Researcher: The target is an MmcQ/YjbR family DNA-binding protein from Rhodococcus, with this sequence: MAHPVRFDDDDALLRRVRELALGFPGAAEKVSHGRPQFFTTKTFAVYGATVKGDHHSSRWARSLQFLPDPDEHDALVGDTRFFVPAYWGPAGWLGLDLTVAEPDWDEVRELIDMSYRRTATRRLVAELDARS

The starting minibinder is: DEEEEELEEEEYEIELFLYNFHQNPEKYGINDAQKFSKKQRKLVKKAAKKGKFEITPEMKKLMALLKNGKNLSLWEYYEKMFDLFELYNIALDQ

Structure prediction before any mutation:
């Protein structure tokens, strides 16, 4: 069945996430299951998330999903801005609600960077490292 | 309690397959999709038998398409399994 679009392309938060994510080596964007996904061969960031136990909720429509280092997972989710999303939560993904307060875009970039390093090829990560 | 833990373990297995396929489709073949499709269809029937929801016409249609297999590519298995899992979760929320 076709998935409804679950984001507004004019959303300012989405545009900032997109700008950051597309700055990574080899990054591209696609829409998967109604949400923007940023990927190389694998997806490393998603804009928006489904609420586990309340599938129709738009509570986390303006959020960043990312894959943290395993050692950081429990500490991050202890901060109320973070949550465990439906579907990809079991694989260790977390979400950051971008609407709680003005986002710290340096923090957002670092979360995307961490997720990118966990998902991208060694060659692409080496390219990222060479840029600094 | 124990029944919910059993369902949660089976749900987890399906969720991880869908995630892993999405991220690494080249690692999977049609036999994998058929195996997990069967597990998913059993999960739906088990939850319904335990009274969690009644299987909807939409669920029945997807389950029938997944069971017949002959009309599905690997990506079609994935997309239909994802849709069925979404309907399953929506039904559990009711």
């Amino acid at each position: 069945m076709a998935h409804p679009v679950r984001f507004d392309d004019d959303d300012a938060l989405l545009r900032r996430v997109r700008e950051l994510a597309l700055g990574f080596p080899g990054a591209a964007e696609k829409v998967s299951h109604g949400r923007p996904q940023f990927f190389t061969t694998k997806t490393f960031a998603v804009y928006g998330a489904t609420v586990k136990g309340d599938h129709h909720s738009s509570r986390w429509a303006r959020s960043l999903q990312f894959l943290p280092d395993p050692d950081e997972h429990d500490a991050l989710v202890g901060d109320t801005r973070f949550f465990v999303p439906a579907y990809w939560g079991p694989a260790g993904w977390l979400g950051l609600d971008l609407t709680v307060a003005e986002p710290d875009w340096d923090e957002v970039r670092e979360l995307i960077d961490m997720s990118y390093r966990r998902t991208a090829t060694r060659r692409l990560v080496a390219e990222l490292d060479a840029r600094s | 309690d124990e029944e919910e833990e059993e369902l949660e373990e089976e749900e987890y297995e399906i969720e991880l397959f869908l995630y892993n396929f999405h991220q690494n489709p080249e690692k999977y073949g049609i036999n994998d999709a058929q195996k997990f499709s069967k597990k998913q269809r059993k999960l739906v029937k088990k939850a319904a038998k335990k009274g969690k929801f009644e299987i909807t016409p939409e669920m029945k249609k997807l389950m029938a398409l997944l069971k017949n297999g002959k009309n599905l590519s690997l990506w079609e298995y994935y997309e239909k399994m994802f849709d069925l899992f979404e309907l399953y979760n929506i039904a559990l929320d009711q």

Modeller: All structures and outcomes here are computed, not measured, with each effect judged by comparing predicted interfaces.

Researcher: With the starting design as the template, the first candidate has Q23Y and D83F. What happens?

Modeller: Binder Q23 rests against target K42 and T43 and hydrogen-bonds to the T43 backbone. Binder D83 touches target M1 and hydrogen-bonds to H3. Predicted affinity falls. The binder docks differently, with Y23 against target K42, L67 and T119, and F83 without a lasting partner. These bulky rings probably fit poorly where smaller polar groups made hydrogen bonds.

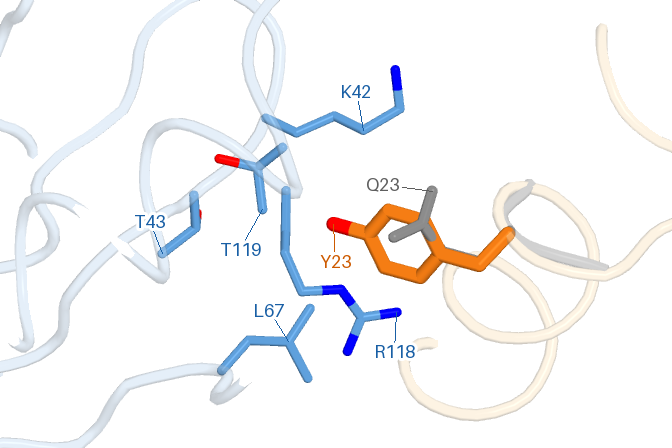
Q23Y near target K42, T43 and L67, with the old side chain gray, the new one orange and target residues blue, as in the other close-ups. Here and below, any dashes link polar atoms that lie close in one sampled model; the text follows the consensus of the predictions, so the two can differ.

Researcher: What about E15D with I90L?

Modeller: E15, in the binder's first helix, lies against target P90, and I90, in its fourth, meets target H55. Predicted binding is weaker. In a changed orientation, D15 hydrogen-bonds to target H33 and touches W88, while L90 loses steady contact. Aspartate keeps the charge but has less reach, which may matter, though the two effects cannot be separated.

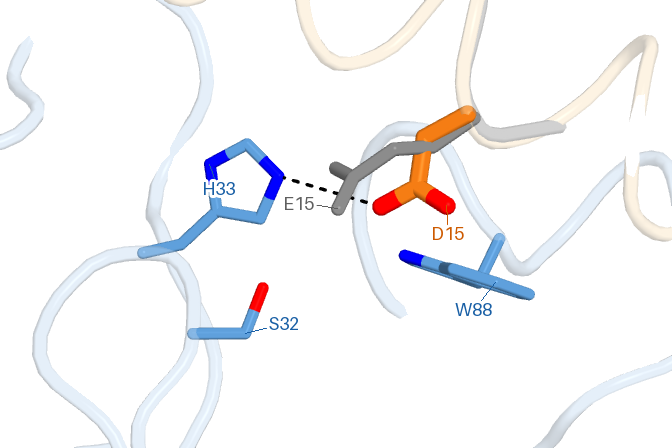
E15D with target S32, H33 and W88.

Researcher: And Y12M with F85Y?

Modeller: Both binder residues sit against target rings, Y12 against P90 and F85 against Y87. Predicted affinity falls sharply. The binder reorients, taking M12 to target H33 and Y87 and leaving Y85 unengaged. A flexible methionine may be a poor replacement for an aromatic face on proline, or the added hydroxyl at 85 may not fit.

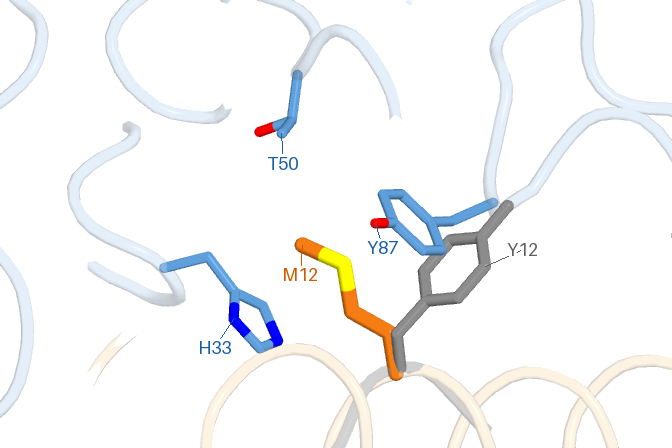
Y12M with target H33, T50 and Y87.

Researcher: How do D83T and L87V fare?

Modeller: Both are in the binder's fourth helix, where D83 contacts target M1 and H3 and L87 has no regular target partner. The pair is predicted to be harmful. The binder settles elsewhere, and neither new residue holds on to the target. Losing the H3 hydrogen bond could contribute, as could placing two beta-branched residues in a helix.

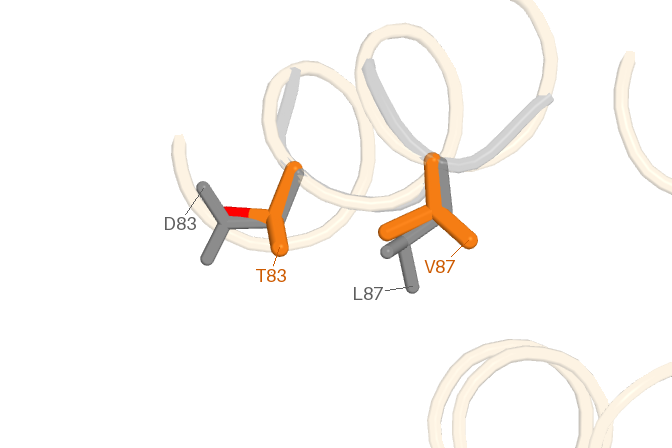
D83T and L87V, with no target residue near enough to draw.

Researcher: What does F82Y do together with I90L?

Modeller: Binder F82 leans on target H33, and I90 on target H55. Predicted affinity rises, and this candidate becomes the template. Y82 now spans target H3, H33 and Y87, while L90 reaches H55 and H56. Binder Y12 and E15 also engage target K52, the latter through a salt bridge, and E79 hydrogen-bonds to target H33. In exchange, binder E86 leaves target H55 and D93 leaves G53.

Tyrosine plausibly suits this aromatic yet polar patch, and leucine's different branching may fit the histidine pair. Neither substitution can take the credit alone.

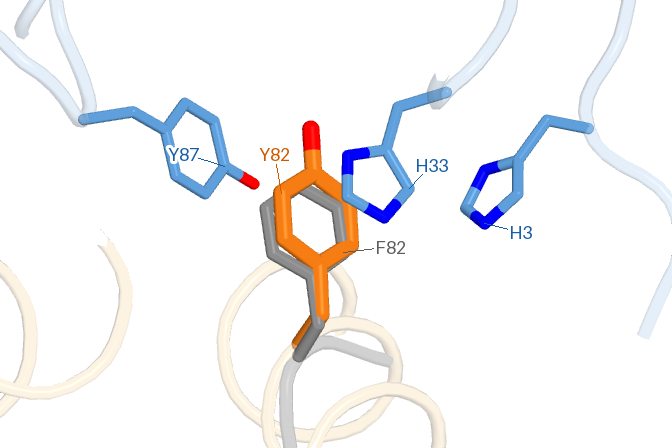
F82Y with target H3, H33 and Y87.

Researcher: Next, what of L18Y and E79D?

Modeller: Binder L18 has no consistent target contact, while E79 makes that hydrogen bond to target H33. Predicted binding is weaker. Y18 finds no partner, and D79 only grazes target H3. Binder Y12 leaves target K52 and hydrogen-bonds to the P90 backbone, and binder E86 gains a hydrogen bond to target Y87. The shorter acid at 79 probably cannot reach H33.

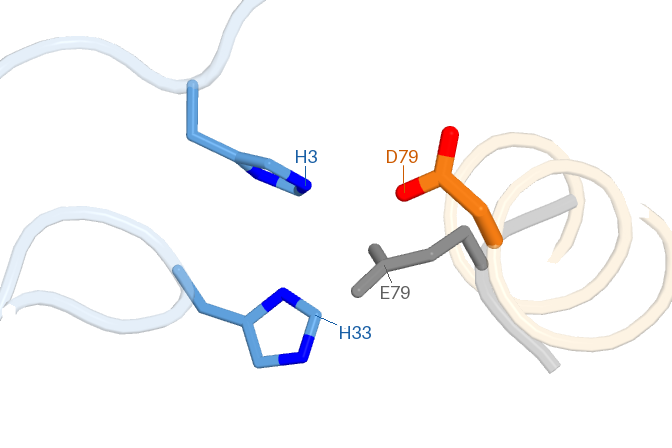
E79D with target H3 and H33.

Researcher: Suppose the substitutions are L16M and E79F?

Modeller: Binder L16 nestles against target P90 and A91, and E79 bonds to target H33. Predicted affinity drops, so the template stays. The binder adopts another pose, with M16 at target W88 and F79 lacking steady contact. Phenylalanine cannot replace the glutamate's hydrogen bond, and methionine may fit the small nonpolar patch less snugly than leucine.

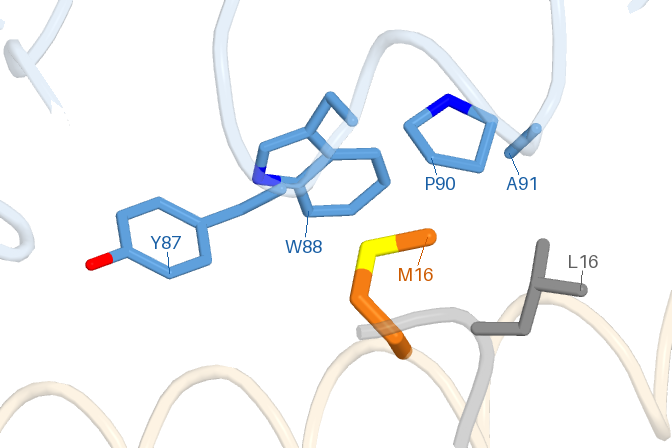
L16M with target Y87, W88, P90 and A91.

Researcher: What comes of Q23E and Y82H?

Modeller: Binder Q23 touches target T43 and bonds to its backbone, while Y82 lies among target H3, H33 and Y87. Predicted binding is far weaker. The binder has no reliable placement, so new contacts cannot be read. Glutamate lacks glutamine's hydrogen-bond donor and histidine covers less surface than tyrosine, and either could be responsible.

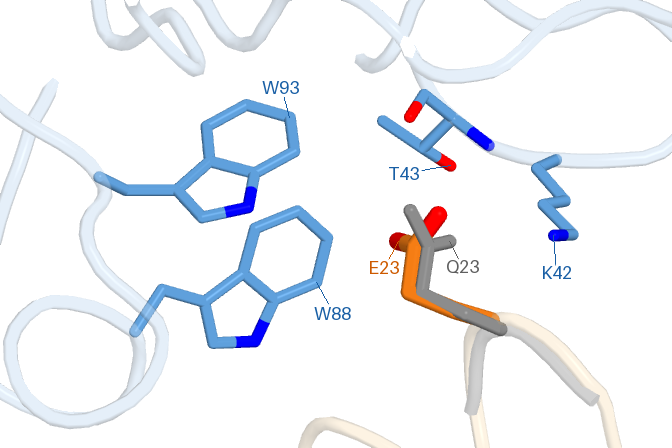
Q23E placed on the template's pose, with target K42, T43, W88 and W93.

Researcher: And H22N with Y82L?

Modeller: Binder H22 hydrogen-bonds to target Q37 and rests on W88, and Y82 again starts among target H3, H33 and Y87. This combination is predicted to be very harmful. The binder shifts, with N22 just brushing target K42 and L82 making no stable contact. Binder Y12, E15 and L16 also lose packing against target K52, Y87 and A91, respectively. Both substitutions remove rings, which likely suit these aromatic neighbours.

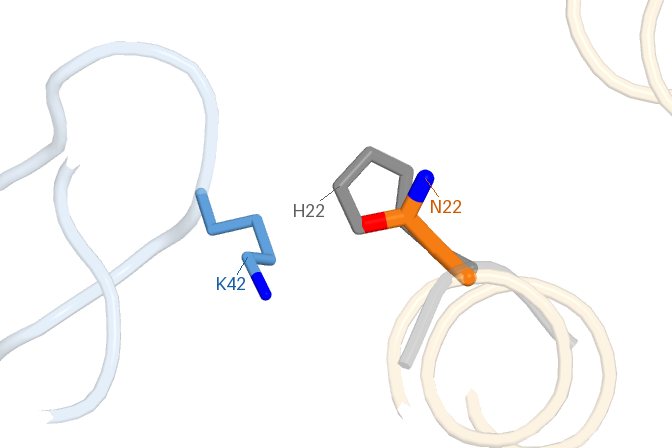
H22N with target K42.

Researcher: How about E15G and Y78L?

Modeller: Binder E15 forms a salt bridge with target K52, bonds to the Y87 backbone and lies along Y87 and P90. Binder Y78 sits against target H33. Predicted affinity falls steeply, and no trustworthy pose emerges. Glycine removes all those side-chain interactions and may loosen the helix, while leucine gives up the ring facing H33.

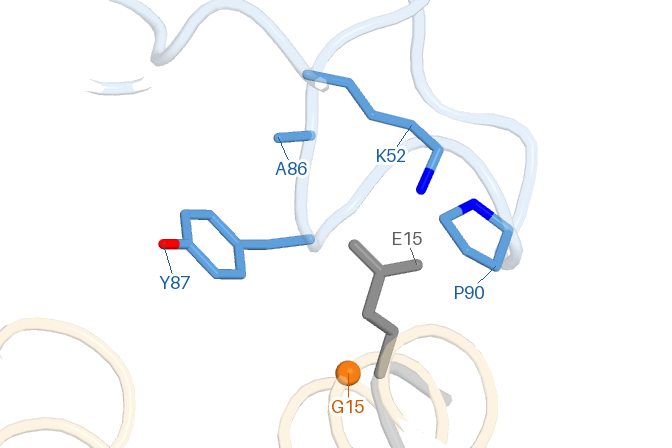
E15G with target K52, A86, Y87 and P90.

Researcher: What is the prediction for Y12L with L62F?

Modeller: Binder Y12 contacts target K52 and P90, whereas L62, in the third helix, only skims target M1. Predicted binding is much weaker. In a new orientation, L12 meets target H33 and Y87, and F62 has no lasting contact. Methionine at 12 ended up in the same place, which suggests that the tyrosine ring helps keep the first helix on P90, although both candidates carry another substitution.

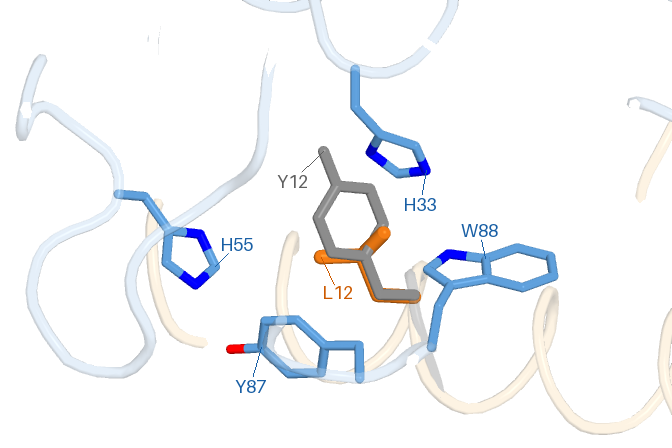
Y12L with target H33, H55, Y87 and W88.

Researcher: What happens with E58Q and L90Y?

Modeller: Binder E58 has no steady partner on the target, and L90 lies against target H55 and H56. The pair is predicted to be harmless, with essentially no change, and the template is kept. Q58 remains unengaged and Y90 meets the same histidines, though binder Y12 loses target K52. This loop seems to have room for an aromatic side chain without rewarding it.

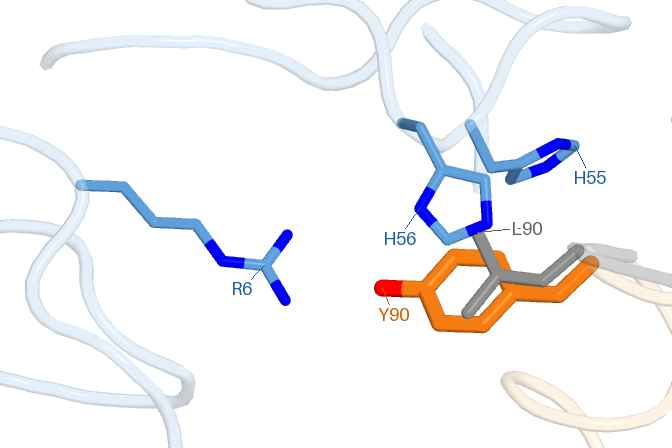
L90Y with target R6, H55 and H56.

Researcher: And Q23K with Q94Y?

Modeller: Binder Q23 bonds to the target T43 backbone, and Q94, the binder's last residue, lightly touches target H56. Predicted affinity falls a long way, leaving the binder's position uncertain. Lysine would bring positive charge near target K42 and might lose the backbone bond. Tyrosine and glutamate at 23 also accompanied losses, so glutamine's particular size and polarity may matter, though Y94 could contribute.

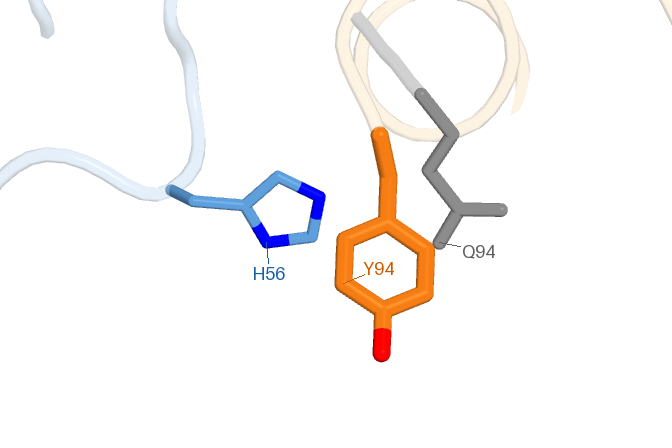
Q94Y placed on the template's pose, with target H56.

Researcher: What about E15D combined with Y19R?

Modeller: Binder E15 engages target K52, Y87 and P90. One helical turn along, Y19 fits against target W88, A91 and W93 and hydrogen-bonds to W93. The substitutions are predicted to be severely harmful, with no dependable docking. Arginine probably cannot match a flat ring in this largely nonpolar site, and aspartate may fall short of the glutamate's partners.

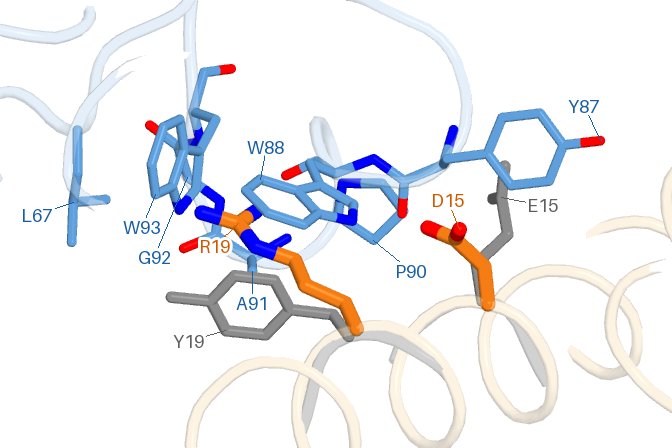
Y19R and E15D placed on the template's pose, with target Y87, W88, P90, A91 and W93.

Researcher: How does a candidate with Y12D and D83K do?

Modeller: Binder Y12 touches target K52 and P90, and D83 touches target M1 and bonds to H3. Predicted binding is far weaker, and the complex is too uncertain to show contacts. Aspartate offers proline little nonpolar surface, and lysine reverses the charge beside H3, so both are plausible causes.

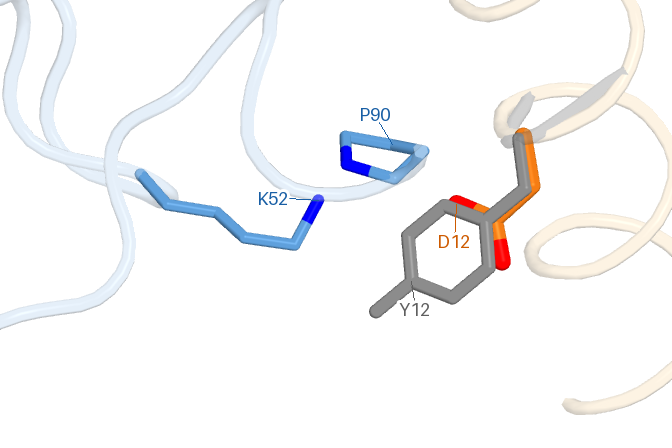
Y12D placed on the template's pose, with target K52 and P90.

Researcher: And E15Q with D83L?

Modeller: The template's E15 pairs with target K52 and contacts Y87 and P90, while D83 contacts target M1 and H3. Predicted affinity falls heavily. The pose shifts, and Q15 keeps the Y87 and P90 contacts but not the salt bridge. L83 touches M1 and H3 without a hydrogen bond. Binder Y12, E79 and Y82 lose their links to target K52, H33 and Y87, respectively. Similar shapes appear insufficient once both carboxylates are gone.

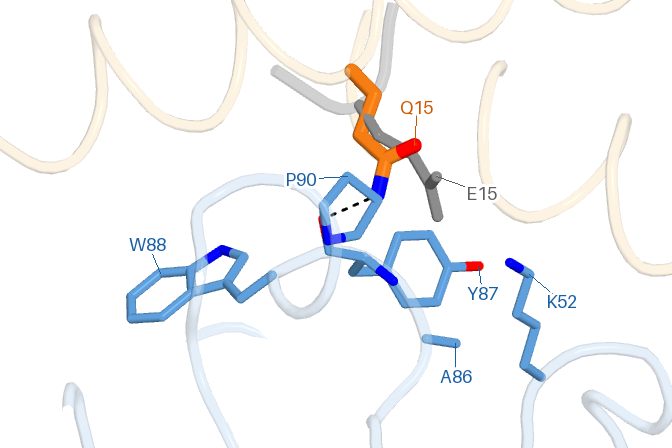
E15Q with target K52, A86, Y87, W88 and P90.

Researcher: What follows from Y19Q and L90Y?

Modeller: Binder Y19 occupies the site formed by target W88, A91 and W93, and L90 meets target H55 and H56. Predicted binding is much weaker. The binder docks another way, Q19 retains only W88, and Y90 has no steady contact. Since L90Y was tolerated alongside E58Q, the likelier cause is the loss of the ring at 19 and its bond to W93.

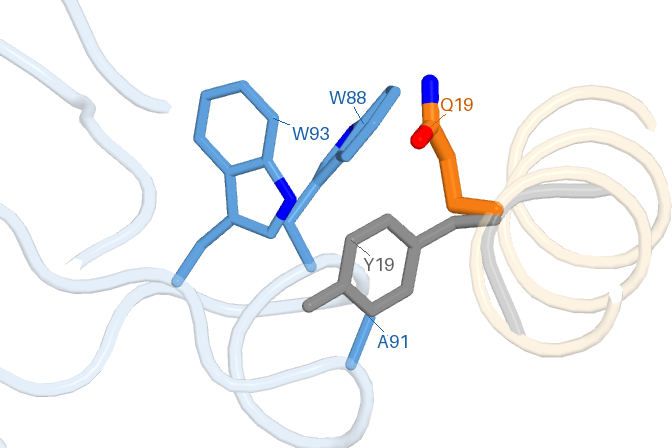
Y19Q with target W88, A91 and W93.

Researcher: What do N24E and N71G do?

Modeller: Both lie in binder loops, where N24 just grazes target K42 and N71 has no regular target contact. The pair is predicted to be helpful, and this candidate becomes the template. E24 lies against K42 and forms a salt bridge with it, while G71 stays unengaged. Binder E11 pairs with target K52 as Y12 leaves it, and binder N89 hydrogen-bonds to target Y87. Binder D93 regains target G53 and loses a close like-charge approach to D54. The longer, acidic side chain at 24 is the most direct explanation, but glycine may also ease its loop.

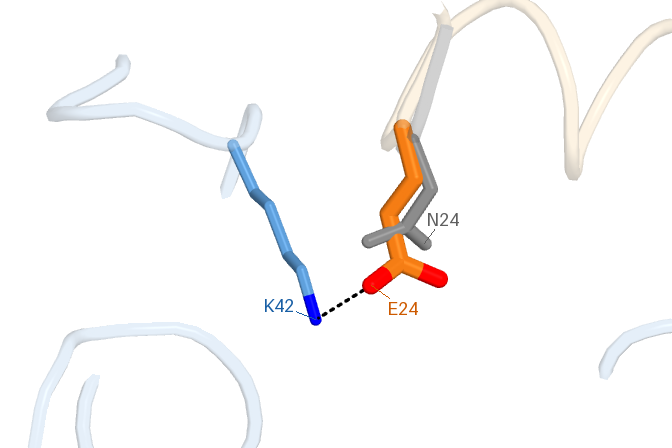
N24E with target K42.

Researcher: Which design is best overall?

Modeller: That last candidate, which carries N24E, N71G, F82Y and I90L. It has a confidently modelled interface and stronger predicted binding than the start.

Its sequence is: DEEEEELEEEEYEIELFLYNFHQEPEKYGINDAQKFSKKQRKLVKKAAKKGKFEITPEMKKLMALLKNGKGLSLWEYYEKMYDLFELYNLALDQ

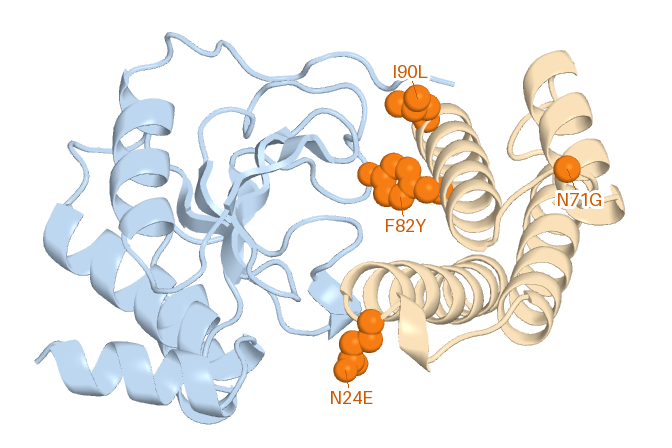
The final complex, with the target pale blue, the binder pale orange and the side chains that differ from the start as orange spheres.

Researcher: So what does this target want from a binder?

Modeller: Substitutions came in pairs, so single-position preferences are inferences. In the binder's first helix, the predictions favor aromatic Y12 and nonpolar L16 against target P90, Y19 against W88 and W93, and H22 between Q37 and W88. They also favor a neutral amide at 23 for the target T43 backbone, and glutamates at 15 and at loop position 24 to pair with target K52 and K42.

In the fourth helix, they favor aromatic rings at 78, 82 and 85 facing target H33, H3 and Y87, with E79 reaching H33 and D83 bonding to H3. Binder E86 keeps a salt bridge to target R6 in the final design, and position 90 can take leucine or tyrosine against target H55 and H56.

The predictions argue against removing those rings, shortening or neutralizing the acids at 15 and 79, replacing D83, or putting bulk or charge at 23. Such changes often come with a displaced binder, whereas the predicted gains extend contacts the template already makes.